Nanobody swaps against an ATP synthase subunit

The target is the ATP synthase F1 complex delta/epsilon subunit N-terminal domain-containing protein from Clostridia.

Target sequence: MKSFRLLVVTPEGVKYDGEAVQLSVRASGGSMSVEANHIPLITALESGKCRIYKDEGNFTEAECSGGLLSVGKDQVRVLCSFFTFK

Starting nanobody, numbered sequentially rather than by an antibody scheme: QVQLVESGGGLVQPGGSLRLSCAASGFSLSDGWNTWVRQAPGKGPEWIAVILGNGKEMRTDSTKGRFTISRDNAKNTLYLQMTSLKPEDTALYYCAKILQEEDNLEIHYRGPGTQVTVSS

In silico complex, binder last:
Amino acid sequence: MKSFRLLVVTPEGVKYDGEAVQLSVRASGGSMSVEANHIPLITALESGKCRIYKDEGNFTEAECSGGLLSVGKDQVRVLCSFFTFK
Amino acid sequence: QVQLVESGGGLVQPGGSLRLSCAASGFSLSDGWNTWVRQAPGKGPEWIAVILGNGKEMRTDSTKGRFTISRDNAKNTLYLQMTSLKPEDTALYYCAKILQEEDNLEIHYRGPGTQVTVSS
């Protein structure tokens, strides 16, 4: 599986900086998933669950406030007000 | 010397409107992403809105569309237009530059903030 760098930032600092193979979030248009090679995208996030997959079927779950998702060529960035791992 | 200075806060009744301003010096607001953040007493800071380098505006769901970010590049000034204000909007509001580099996305500079108080 191809990975991408995931960066999660709050106003207080970085909450996650690591590799992932998939990120699942709630966007303003509904739930969505991001994998490596996802087309570039910037969209609003709604508050809810966020899942960071290190490999197929294995994920870490966090509570994420609403914010912003920015999908770039080689990295994915999440901007949220709080981000709390379960 | 990089500086952000907010203004336009104050006391307003519920249902009222305010426009906050953030004057930037020492850098161009159009060179990156800019944001408004608020922090209510006893609570953590909360993103309100972001404007991207290309001018695209993004809002969080926390204000349910009542607040609009904008930027005047000629005046190097960021704005937050607030409408239908509620007591829960009472907070310190500050603007910030978000550093957008290949491996980083964090608040780089922020102002001291302007207080907004919504009360009868």

Every structure and outcome here is a computed prediction, untested by experiment.

1. Problem: Is swapping the binder's CDR2 methionine 58 to threonine likely to make it stickier? Solution: No, likely less sticky, so the start remains the current lead. Met58 rests against target Ile42, Thr43, Ala44 and Leu68, whereas the variant cannot be placed reliably. Threonine is probably too short and polar for this largely hydrophobic patch.

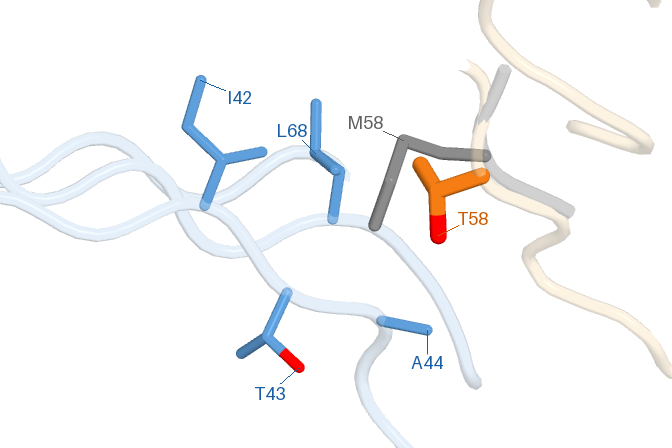
Methionine 58 (gray) to threonine (orange), with target Ile42, Thr43, Ala44 and Leu68 in blue. Each close-up shows one of several predicted models, with close polar atoms joined by dashes; the text goes by what most predictions agree on, which may be fewer bonds.

2. Problem: True or false: with CDR3 asparagine 104 to serine, predicted binding falls below the current lead's. Solution: False; it improves, and the swap is kept. Asn104 grazes target Arg5, Leu7 and Arg77, and serine only the latter two. Binder Glu106 now meets target Val14, so the smaller residue may let the loop settle.

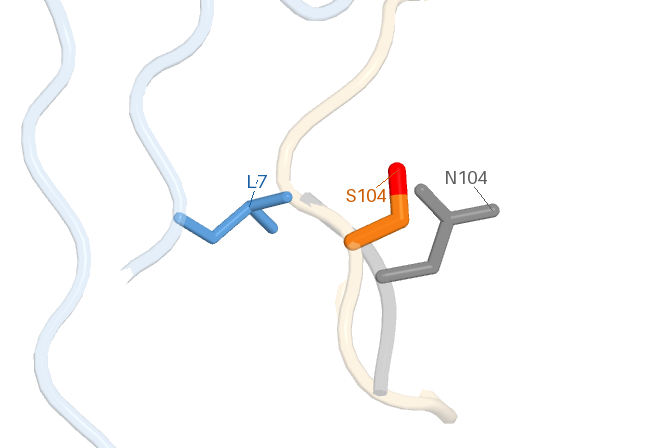
Asparagine 104 to serine, beside target Leu7.

3. Problem: How does CDR3 isoleucine 107 to valine compare with the current lead in predicted affinity? Solution: It falls far short and is dropped. Ile107 lies against target Pro11, while the variant has no dependable binding arrangement. Valine may be too short to maintain that contact.

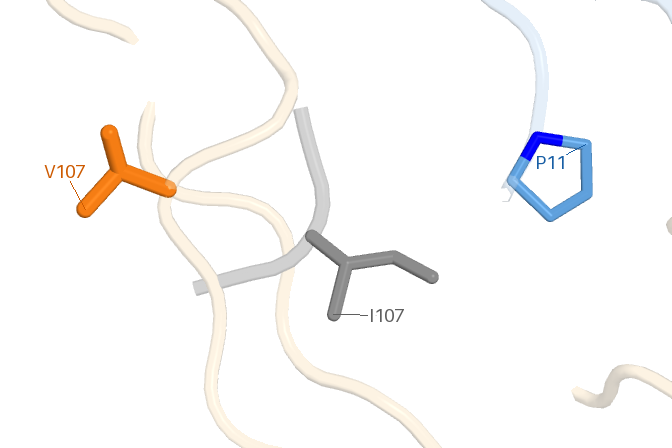
Isoleucine 107 to valine, overlaid on the earlier pose beside target Pro11.

4. Problem: Is CDR3 glutamate 106 to histidine predicted to tighten binding? Solution: No, it loosens greatly, and glutamate stays. Glu106 leans on target Val14, but the histidine variant finds no convincing placement. A rigid ring may fit poorly here, or the lost charge may matter.

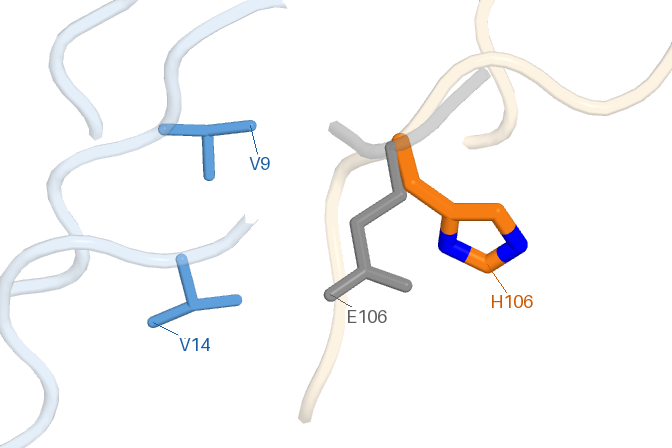
Glutamate 106 to histidine, near target Val9 and Val14.

5. Problem: Does glutamate 106 to valine give a stronger predicted binder than the current lead, or a weaker one? Solution: A much weaker one, which is set aside. Valine might seem a natural partner for target Val14, yet the modelled complex becomes uncertain. Glutamate's reach or charge may count for more than hydrophobicity.

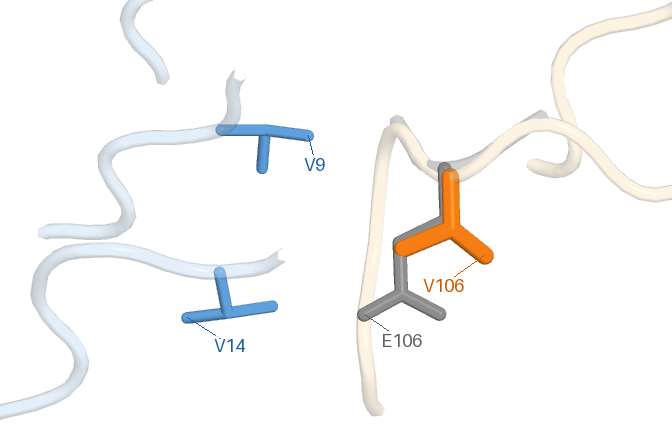
Glutamate 106 to valine, near target Val9 and Val14.

6. Problem: Would you expect methionine 58 to phenylalanine to hold the target more firmly? Solution: Yes, the predicted hold is firmer, and this becomes the current lead. Phe58 covers the same target residues, Ile42, Thr43, Ala44 and Leu68, although binder Leu52 leaves target Ile42. The broad ring plausibly fills this patch better than a flexible chain.

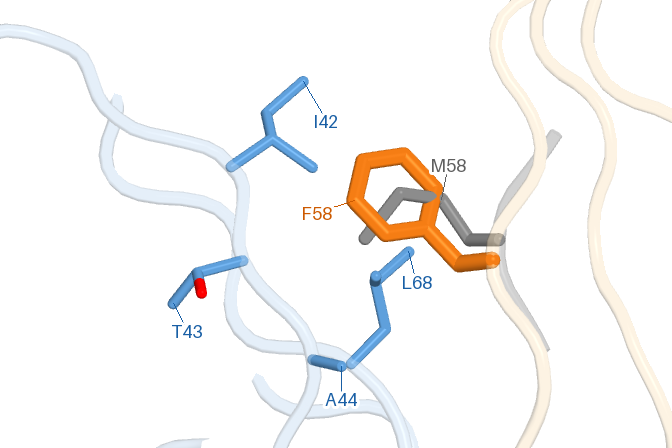
Methionine 58 to phenylalanine, with target Ile42, Thr43, Ala44 and Leu68.

7. Problem: Is glutamate 106 to leucine likely to make the binder stickier? Solution: No, likely less sticky, so Glu106 remains. Leucine keeps target Val14 and adds Val9 and Gly13, so the contacts do not explain the decline. Every replacement tried here removes a negative charge, which may be the common cause.

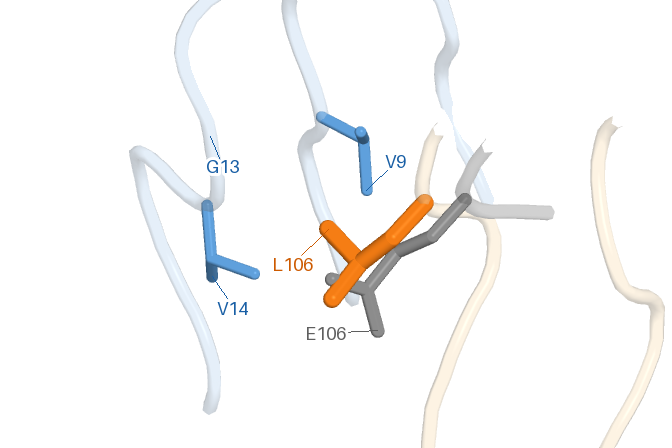
Glutamate 106 to leucine, with target Val9, Gly13 and Val14.

8. Problem: True or false: CDR3 aspartate 103 to glutamate plus isoleucine 107 to tyrosine weakens predicted binding. Solution: False; it is about the same, and the current lead stands. Asp103 skims target Gln75 and Arg77, whereas Glu103 makes a backbone hydrogen bond to target Arg5. Tyr107 spreads beyond target Pro11 to Val9, Thr10 and Leu79, but binder Trp47 gives up Thr10 and Pro11. Gains and losses may cancel.

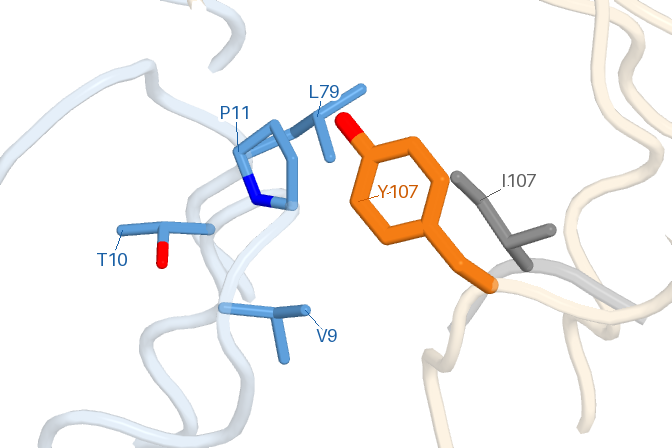
Isoleucine 107 to tyrosine, with target Val9, Thr10, Pro11 and Leu79.

9. Problem: How does CDR3 isoleucine 98 to leucine compare in predicted affinity? Solution: It outperforms the current lead and replaces it. Both side chains only brush target Leu79, so the contacts leave the gain unexplained.

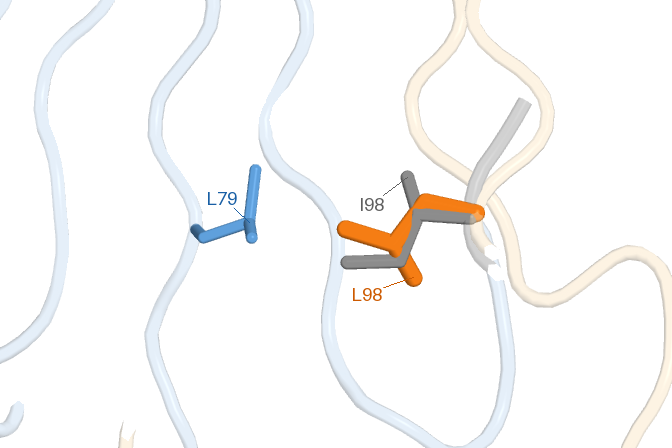
Isoleucine 98 to leucine, near target Leu79.

10. Problem: With CDR2 arginine 59 to methionine, is the nanobody expected to bind more tightly? Solution: No, less tightly, and arginine is retained. Arg59 lightly touches target Ala44, while methionine has no lasting contact. Binder Phe58 gains target Ala44, but binder Val50 loses target Leu68, suggesting an indirect effect through neighbors.

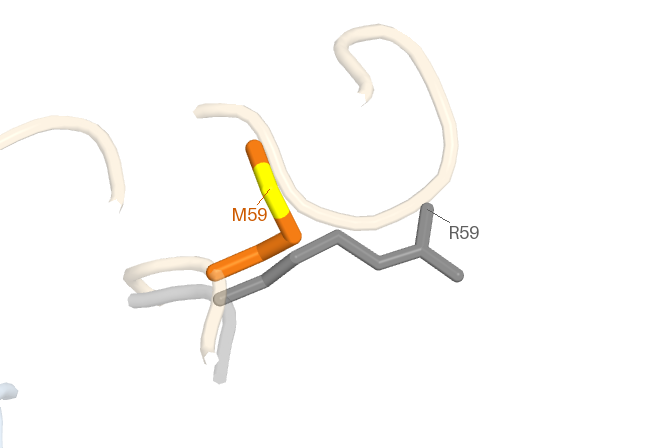
Arginine 59 to methionine, with no target residue close enough to draw.

11. Problem: Does CDR1 tryptophan 33 to asparagine plus serine 104 to tryptophan make a stronger or weaker predicted binder? Solution: A far weaker one, and neither swap is kept. Trp33 covers target Ile42 and Leu68, and Ser104 grazes target Leu7, Val9 and Arg77; the variant cannot be positioned with confidence. Lost packing, added bulk or both could be responsible.

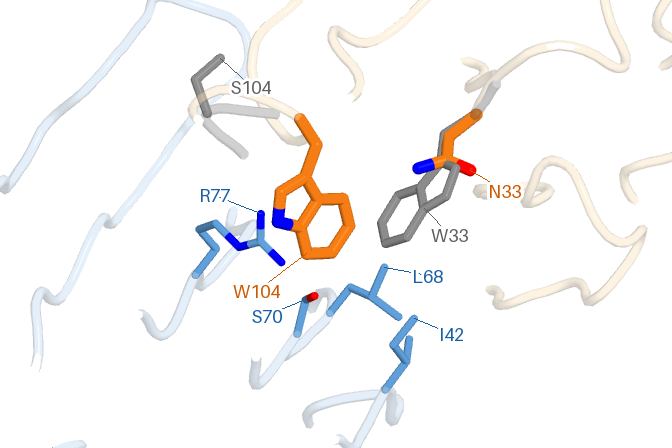
Tryptophan 33 to asparagine and serine 104 to tryptophan, overlaid on the earlier pose with target Ile42, Leu68, Ser70 and Arg77.

12. Problem: Would you expect aspartate 103 to tyrosine plus isoleucine 107 to phenylalanine to leave the target more firmly bound? Solution: No, the predicted hold is much looser, and both are dropped. In the current lead, Asp103 contacts target Gln75 and forms a salt bridge and backbone hydrogen bond with target Arg77; tyrosine merely brushes these and Leu7. Phe107 retains target Pro11, but binder Trp33 and Leu105 lose target Ile42 and Leu79, respectively. The missing charge pair may contribute, though this round isolates neither swap.

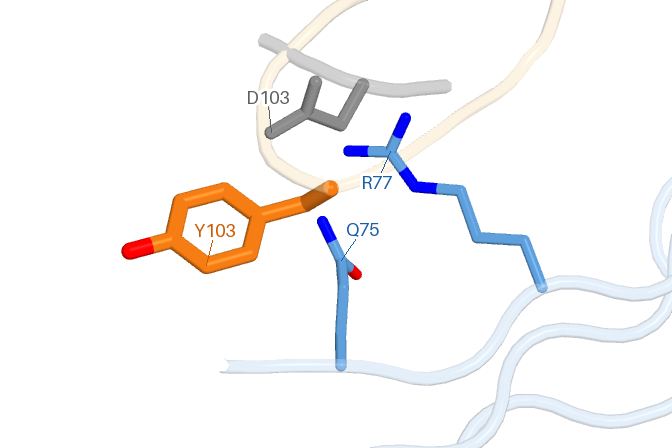
Aspartate 103 to tyrosine near target Gln75 and Arg77, with the old binder overlaid on the new pose.

13. Problem: Is CDR1 serine 28 to arginine plus CDR3 leucine 99 to lysine likely to make the binder stickier? Solution: Yes, likely stickier, and both join the current lead. Neither position steadily touches the target before or after, so contacts offer no explanation, and neither swap earns the credit alone.

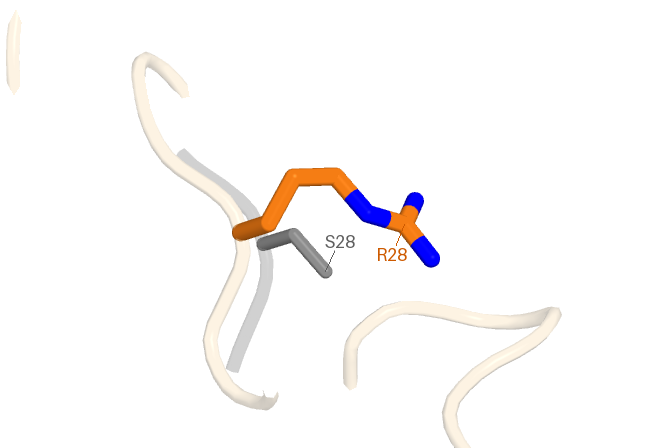
Serine 28 to arginine, with no target residue close enough to draw.

14. Problem: True or false: arginine 28 to threonine plus phenylalanine 58 to isoleucine weakens predicted binding. Solution: True, and the current lead stands. Position 28 still makes no steady contact. Ile58 keeps target Ile42 and Leu68 but trades Thr43 for Ala44, while binder Leu52 gains target Ile42 and binder Trp47 loses target Val9. Either swap could be responsible.

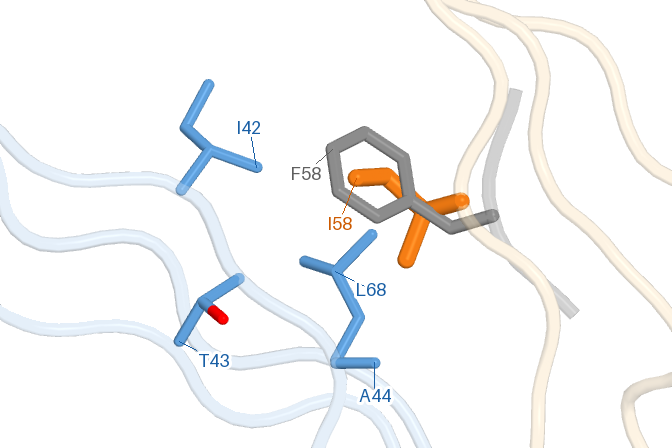
Phenylalanine 58 to isoleucine, with target Ile42, Thr43, Ala44 and Leu68.

15. Problem: How does phenylalanine 58 to isoleucine alone compare in predicted affinity? Solution: It falls far short of the current lead, so Phe58 stays. The previous round's contact shifts recur, and binder Asp61 also loses a hydrogen bond to target Ser47. Like threonine, isoleucine branches near the backbone, which may suit this patch poorly. Thr28 apparently softens the loss in round 14, for unclear reasons.

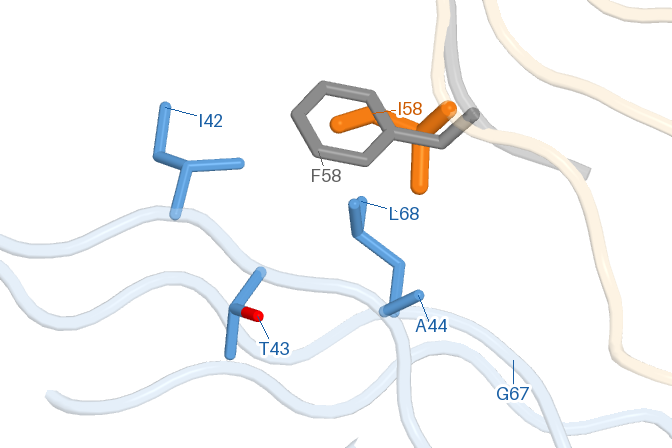
Phenylalanine 58 to isoleucine, with target Ile42, Thr43, Ala44, Gly67 and Leu68.

16. Problem: Is CDR3 leucine 105 to glutamine plus isoleucine 107 to methionine predicted to tighten binding? Solution: No, it loosens sharply, and both are discarded. Leu105 sits against target Arg77 and Leu79, and Ile107 against target Pro11, but the variant has no trustworthy placement. Polarity at 105 or altered shape at 107 may disrupt this packing.

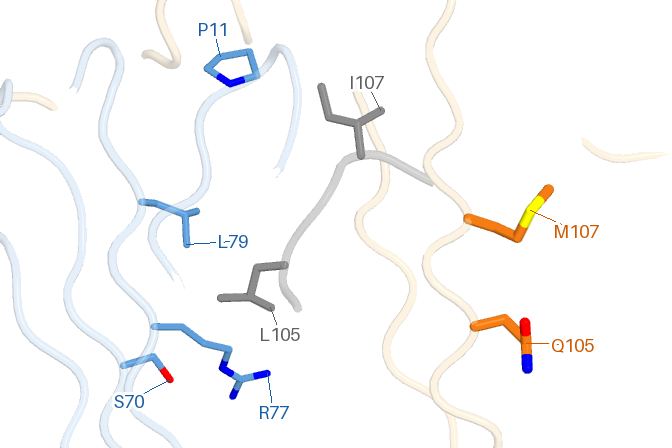
Leucine 105 to glutamine and isoleucine 107 to methionine, overlaid on the earlier pose with target Pro11, Ser70, Arg77 and Leu79.

17. Problem: Does serine 104 to tryptophan alone give a stronger or weaker predicted binder? Solution: A much weaker one, so serine stays. Ser104 skims target Leu7, Val14 and Arg77. Tryptophan presses against Leu7, but binder Trp47 and Val50 lose target Val9 and Leu68, respectively, suggesting that its bulk shifts the binder. Round 11 therefore cannot establish that Trp33 is essential.

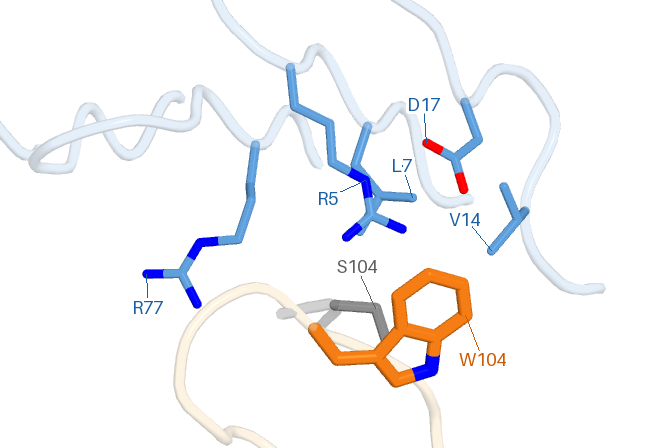
Serine 104 to tryptophan, with target Arg5, Leu7, Val14, Asp17 and Arg77.

The best design is that of round 13, carrying Arg28, Phe58, Leu98, Lys99 and Ser104. It is predicted to bind far better than the start, with a confidently modelled interface.

Final sequence: QVQLVESGGGLVQPGGSLRLSCAASGFRLSDGWNTWVRQAPGKGPEWIAVILGNGKEFRTDSTKGRFTISRDNAKNTLYLQMTSLKPEDTALYYCAKLKQEEDSLEIHYRGPGTQVTVSS

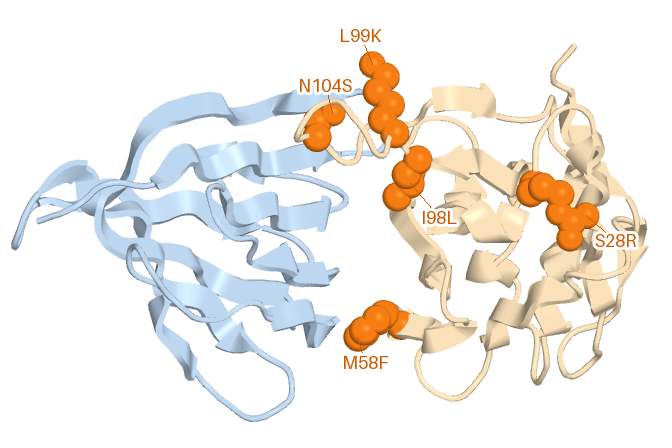
The final complex, with the target pale blue, the binder pale orange and side chains that differ from the start as orange spheres.

What does this target want from a binder? The predictions favor an aromatic Phe58 on target Ile42, Thr43 and Leu68, flanked by binder Trp33 and Val50. In CDR3 they favor leucine at 98, a small residue at 104, glutamate at 106 beside target Val14, and hydrophobic Leu105 and Ile107 against target Leu79 and Pro11. An acidic residue at 103 may help, although 103 and 105 change only in paired swaps, and Arg28 and Lys99 are supported only together.

The binder's framework also carries the interface, though these contacts are never swapped. Trp47 spans target Val9 to Pro11 and Leu79 to Ser81, Val37 and Pro45 meet target Pro11, and Asp61 hydrogen bonds to target Ser47.

The predictions disfavor threonine or isoleucine at binder position 58, methionine at 59, a bulky ring at 104, valine at 107, and replacing Glu106, even when the replacement touches more of the target.